Sequence changes in a nanobody against a PepSY domain-containing protein

The target, a PepSY domain-containing protein from Oceanospirillaceae: MKALLLSALLTISAFSGTVQAHGDHGAISESGAMNIATRVVQKMTLRDYGYTAGQLDTSWQSIGKDQVVLKESGENFYVVEVTKSGSDEKVYVKVLLDGSISDVSKVYPF

The starting nanobody and first template, numbered sequentially rather than by an antibody scheme: QVQLQESGGGLVQAGGSLRLSCAAAGRTVSDYDMGWFRQAPGKEREFVGTMFRVSGSTYYADSVKGRFIISRDNAKNTVYLQMNSLKPEDTAVYYCAAGSPGYLRIEDYDYWGQGTQVTVSS

Co-folded model of the target and the binder:
Amino acid sequence: MKALLLSALLTISAFSGTVQAHGDHGAISESGAMNIATRVVQKMTLRDYGYTAGQLDTSWQSIGKDQVVLKESGENFYVVEVTKSGSDEKVYVKVLLDGSISDVSKVYPF
Amino acid sequence: QVQLQESGGGLVQAGGSLRLSCAAAGRTVSDYDMGWFRQAPGKEREFVGTMFRVSGSTYYADSVKGRFIISRDNAKNTVYLQMNSLKPEDTAVYYCAAGSPGYLRIEDYDYWGQGTQVTVSS
Repeated sequence: MKALLLSALLTISAFSGTVQAHGDHGAISESGAMNIATRVVQKMTLRDYGYTAGQLDTSWQSIGKDQVVLKESGENFYVVEVTKSGSDEKVYVKVLLDGSISDVSKVYPF
Repeated sequence: QVQLQESGGGLVQAGGSLRLSCAAAGRTVSDYDMGWFRQAPGKEREFVGTMFRVSGSTYYADSVKGRFIISRDNAKNTVYLQMNSLKPEDTAVYYCAAGSPGYLRIEDYDYWGQGTQVTVSS
């Protein structure tokens, strides 16, 4: 529970907050980025995480491999395109090289 | 299972070039993300670069970017590491690795060669 510790650990959290929890694992791979993107889209059906796309409806819970493609490979990020089941509707997930999500949007480019 | 064997290591002068080969048997190199790692004396094994299975594109550690090039020859079931503008700091045992890593780190690659020594002299 590193990054979610209470305010009683503010000093420790401040130093822990400046140390990336996964900074020593290396950069995320293309496959890793696609997997994380799939998982975040599925989680976004359960609640609003504050991304531009907002909360997604339950039709986004079932995502097959053919619905997930690498849209862009930038120097320091990936953009993963996820297509809604039974539709042409898409969301775009910007994954940073440390595996964190910069944003999720229904509009591309960001 | 895939078996990997590196070759092409040796002694080279600073500024020189060397090409390493990673020959695979059992499975096709295009089935994997293929990576190169290296271990200098007294140091931990570190990431050098990888070729992604999905796109065929490559990604390199900052220390070798622009000098090292990974390529693949599917007919020979072999991956290459072309090393240009070599520096003494590139001296290490070089390892080929195969897998489907989530992150570009040692523990995410499944199969490893035995390594080939590269020594760069001043």

Every structure and every effect on binding described here comes from calculation, not experiment.

Problem: What does p.Arg105Trp do in the nanobody's CDR3 loop?

Solution: The mutant is a far poorer predicted binder. Arg105 rests against target His25, whereas with tryptophan no reliable binding pose emerges. A rigid double ring may not fit where the slender, flexible arginine does.

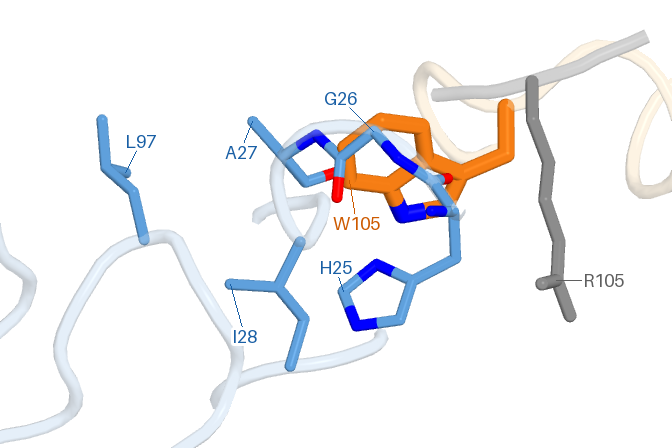
p.Arg105Trp overlaid on the template pose near target His25, with the old side chain gray, the new one orange and target residues blue. In every panel, a dashed line is a polar contact in that particular model; the discussion ignores those that don't recur across predictions.

Problem: How does p.Phe52Ile + p.Tyr59Lys fare in CDR2?

Solution: The calculation strongly disfavors it. In the template, Phe52 lies against target Ser29 and Glu30, and Tyr59 against target Ala27 and Leu97. The mutant gives up both aromatic rings and cannot be placed with confidence. Either replacement could be responsible.

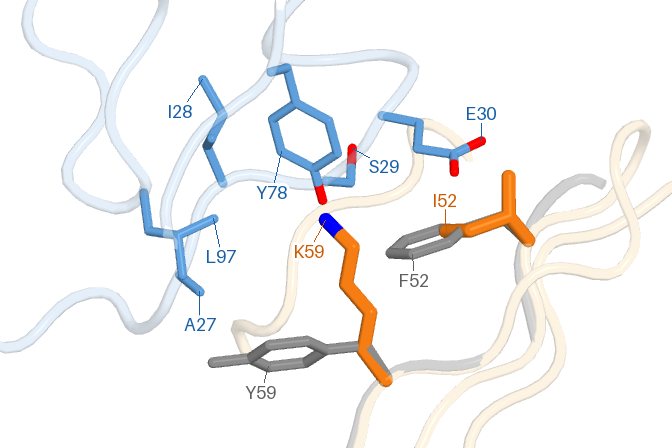
p.Phe52Ile + p.Tyr59Lys overlaid on the template pose, with target Ala27, Ser29, Glu30 and Leu97.

Problem: What about p.Phe52Val alone?

Solution: A much weaker binder is expected, and its position on the target is uncertain. Valine is hydrophobic too, but probably lacks the reach and flat face with which Phe52 covers target Ser29 and Glu30.

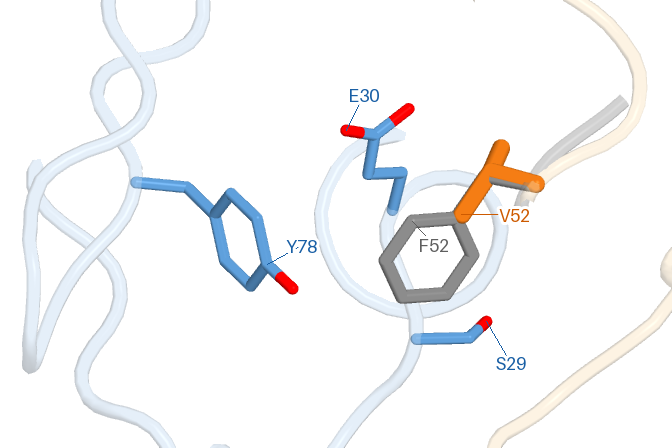
p.Phe52Val overlaid on the template pose, with target Ser29, Glu30 and Tyr78.

Problem: What follows from p.Phe52Leu + p.Val54Ala in CDR2?

Solution: Predicted binding is again far poorer, with no dependable pose. Val54 only grazes target Glu30 and Ser31, so losing the Phe52 ring is the likelier cause, though the two effects are not separated.

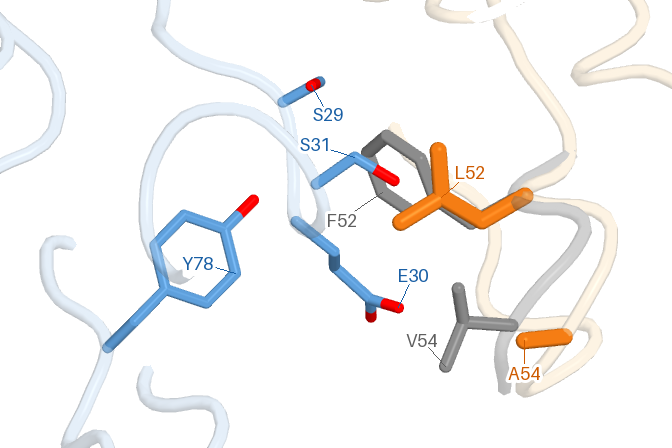
p.Phe52Leu + p.Val54Ala overlaid on the template pose, with target Ser29, Glu30 and Ser31.

Problem: How does p.Val54Leu compare with the template?

Solution: It is a better predicted binder and becomes the template. Leucine keeps valine's light touch on target Glu30 and Ser31 and just reaches target Met34, a suitably hydrophobic partner. Nearby, binder Arg53 gains a hydrogen bond to target Ser31, and the backbone of binder Ser55 gains one to target Glu30. The longer side chain may help seat the whole loop.

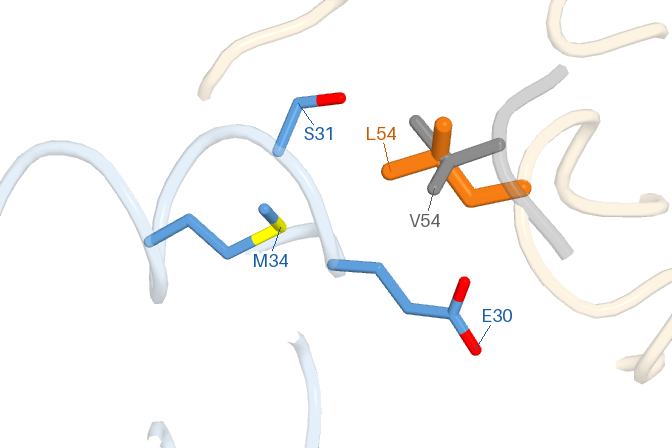
p.Val54Leu beside target Glu30, Ser31 and Met34.

Problem: What is the effect of p.Phe52Asn + p.Pro101Thr, spanning CDR2 and CDR3?

Solution: The pair is heavily disfavored by the calculation, which settles on no convincing complex. A small polar amide replaces the ring that covers target Ser29 and Glu30. Threonine may also loosen CDR3 where the Pro101 backbone hydrogen-bonds to target Ser29, but its share is unknown.

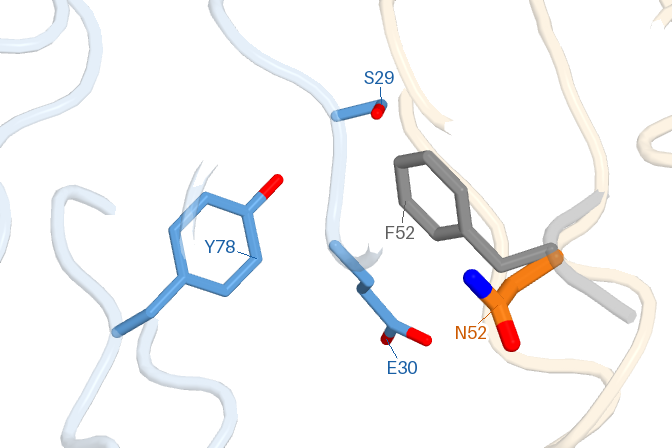
p.Phe52Asn overlaid on the template pose, with target Ser29, Glu30 and Tyr78.

Problem: What happens with p.Asp33Asn + p.Phe52Leu, in CDR1 and CDR2?

Solution: This mutant is expected to bind far more weakly and has no trustworthy pose. Asp33 merely brushes target Ser29, so suspicion falls mainly on the loss of Phe52, although removing the aspartate's charge could contribute.

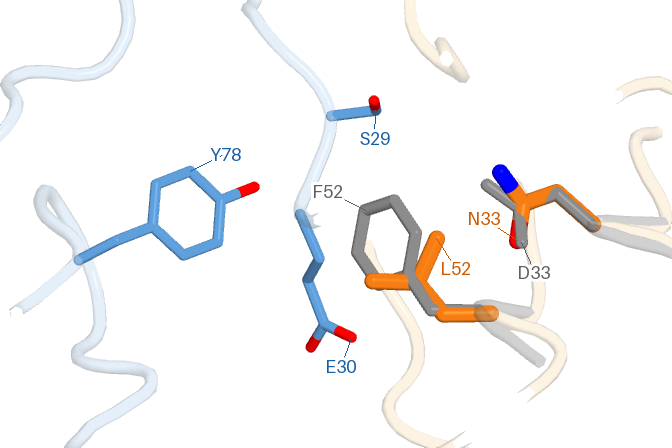
p.Asp33Asn + p.Phe52Leu overlaid on the template pose, with target Ser29, Glu30 and Tyr78.

Problem: What does p.Ser100Asn + p.Ile106Ala do in CDR3?

Solution: The calculation favors it, and both replacements join the template. Ser100 has no consistent contact with the target, whereas the longer asparagine hydrogen-bonds to target Ser31. Position 106 makes no lasting contact before or after. The new bond is a plausible explanation, but an indirect effect of alanine cannot be excluded.

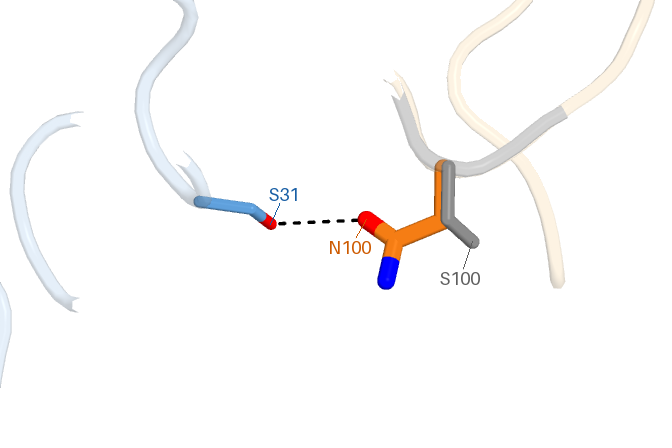
p.Ser100Asn beside target Ser31.

Problem: How does p.Ser57Thr + p.Asn100Thr, in CDR2 and CDR3, fare?

Solution: It is a poorer predicted binder. At position 57, serine and threonine alike only skim target Glu30 and Ser73. The clearer difference is at 100, where threonine loses the hydrogen bond to target Ser31, probably because its hydroxyl falls short of where the amide reaches.

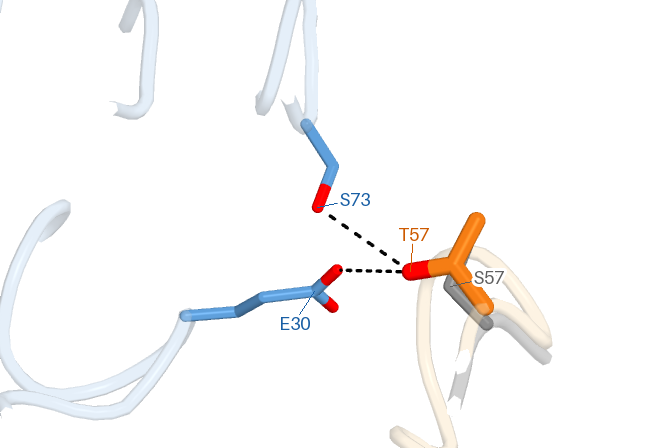
p.Ser57Thr beside target Glu30 and Ser73.

Problem: What comes of p.Leu104Gly in CDR3?

Solution: A far weaker binder is expected, with no credible pose. Leu104 packs against target Ala27 and Ser29 and shares a backbone hydrogen bond with Ala27. Glycine could form that bond in principle, but it removes the packing and probably makes the loop too flexible to hold it.

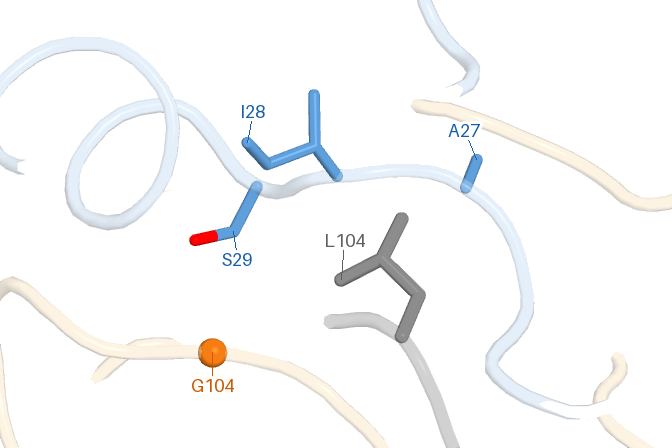
p.Leu104Gly overlaid on the template pose, with target Ala27, Ile28 and Ser29.

Problem: What results from p.Leu54Phe + p.Arg105Tyr, in CDR2 and CDR3?

Solution: The calculation strongly disfavors this mutant, and the pose shifts. Leu54 packs against target Met34 in the current template. Phe54 keeps that contact and adds packing and a backbone hydrogen bond with target Glu30. However, Tyr105 lies on target Gly26 instead of His25, and binder Tyr103 also loses His25. That disruption may outweigh the added CDR2 contacts.

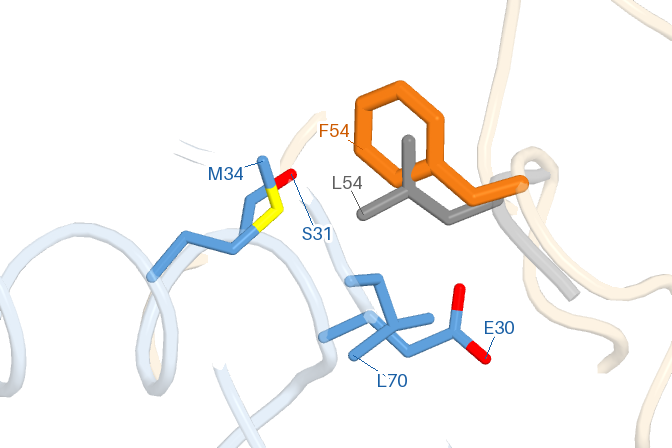
p.Leu54Phe with target Glu30, Ser31, Met34 and Leu70, the template laid onto the mutant's pose.

Problem: What does p.Arg53Ile + p.Asn100Arg do across CDR2 and CDR3?

Solution: The result is a much poorer predicted binder that cannot be positioned reliably. Both original residues face target Ser31, Arg53 now only glancingly and Asn100 through a hydrogen bond. Isoleucine has no polar group to offer, and arginine may be too long for the asparagine's place. Either could account for the loss.

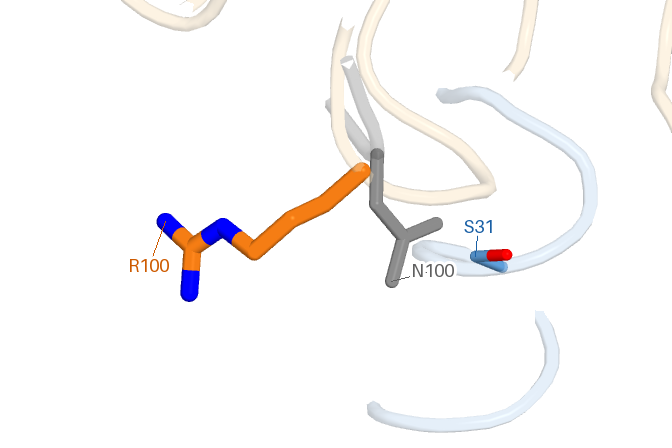
p.Asn100Arg overlaid on the template pose beside target Ser31.

Problem: What happens when p.Leu54Val + p.Asn100Ser restores two starting residues?

Solution: The mutant is expected to be a weaker binder. The pose moves, valine trades packing on target Met34 for faint contact with target Glu30 and Ser31, and serine loses the bond to Ser31. Ala106 is still present, so it does not sustain the template's predicted binding on its own.

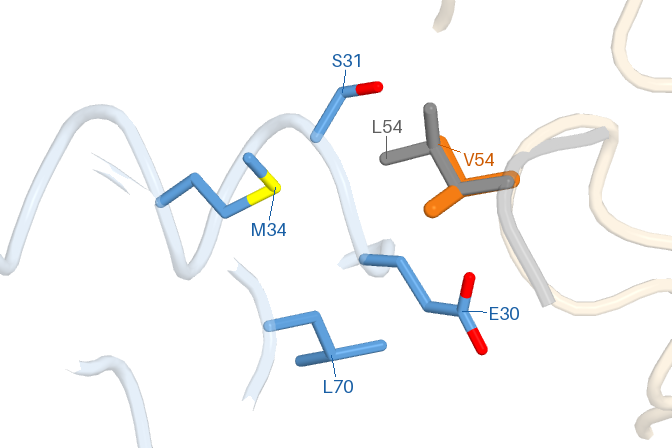
p.Leu54Val beside target Glu30, Ser31, Met34 and Leu70.

Problem: How does p.Leu54Ile + p.Ser57Arg fare in CDR2?

Solution: It is expected to be a stronger binder and becomes the template. Ile54 packs against target Leu70 instead of Met34, exchanging one hydrophobic partner for another. Where Ser57 hardly meets the target, Arg57 lies along target Ser73 and Gly74, hydrogen-bonds to Ser73 and the Gly74 backbone, and forms a salt bridge with target Glu75. A long, positively charged side chain suits this polar, acidic stretch and probably drives the gain, though neither replacement is tested alone.

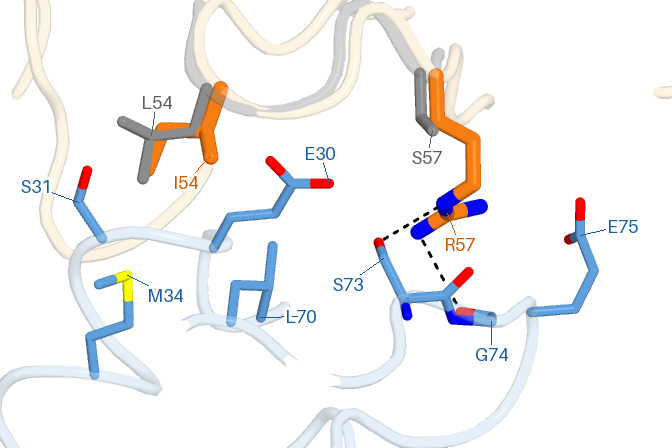
p.Leu54Ile + p.Ser57Arg with target Met34, Leu70, Ser73, Gly74 and Glu75.

Problem: What is the effect of p.Ser55Ala + p.Arg105Trp, in CDR2 and CDR3?

Solution: The calculation heavily disfavors it and finds no secure pose. Ser55 hydrogen-bonds to target Glu30 through both backbone and side chain, and alanine lacks the hydroxyl. But tryptophan in place of Arg105, next to target His25, is already very costly alone, so this says little about Ser55.

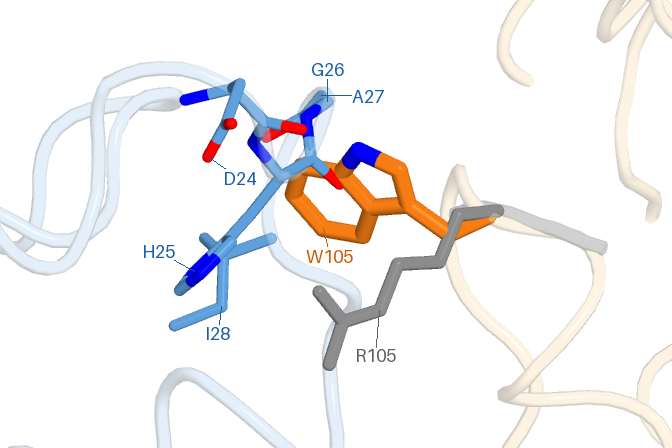
p.Arg105Trp overlaid on the template pose, with target Asp24, His25 and Gly26.

Problem: What does p.Tyr103Phe do in CDR3?

Solution: Predicted binding is essentially unchanged, and the template keeps tyrosine. Tyr103 packs against target His25, Ala27 and Ile28, while Phe103, in a shifted pose, retains only Ile28. The hydroxyl appears dispensable, though the contacts do not explain why the lost packing costs so little.

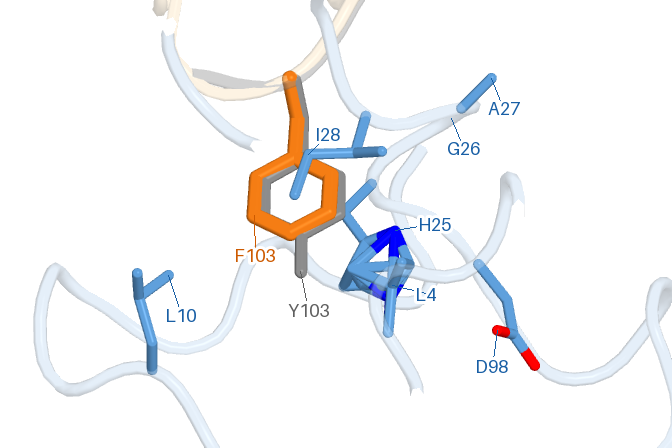
p.Tyr103Phe with target His25, Ala27 and Ile28, the template laid onto the mutant's pose.

The best design overall carries p.Val54Ile + p.Ser57Arg + p.Ser100Asn + p.Ile106Ala. It is a far better predicted binder than the starting nanobody, and its interface is modelled with confidence.

Its sequence: QVQLQESGGGLVQAGGSLRLSCAAAGRTVSDYDMGWFRQAPGKEREFVGTMFRISGRTYYADSVKGRFIISRDNAKNTVYLQMNSLKPEDTAVYYCAAGNPGYLRAEDYDYWGQGTQVTVSS

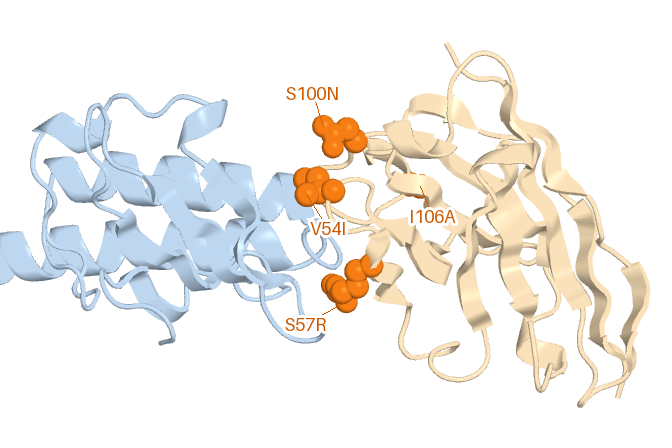
The final complex, with the target pale blue, the nanobody pale orange and side chains that differ from the start as orange spheres.

Against this target, the predictions favor a binder that grips the stretch from target His25 to Ser31. In CDR3, binder Pro101, Gly102 and Leu104 supply backbone hydrogen bonds to target Ser29 and Ala27. Around them, the calculation prefers leucine's bulk at 104, arginine at 105 against target His25, and asparagine at 100 to reach target Ser31. Either aromatic ring tried at 103 serves.

In CDR2, the predictions favor phenylalanine at 52 over target Ser29 and Glu30, leucine or isoleucine at 54 toward target Met34 or Leu70, and arginine at 57 for target Ser73 to Glu75. Binder Ser55 bonds to target Glu30, Tyr59 covers target Ala27 and Leu97, and framework Lys65 pairs with target Glu75, though none is tested in isolation.

The clearest things to avoid, by these predictions, are a smaller, nonaromatic residue at 52, glycine at 104 and tryptophan at 105. Tyrosine at 105 and serine, threonine or arginine at 100 are also disfavored, with less certainty because each is tried only alongside another replacement.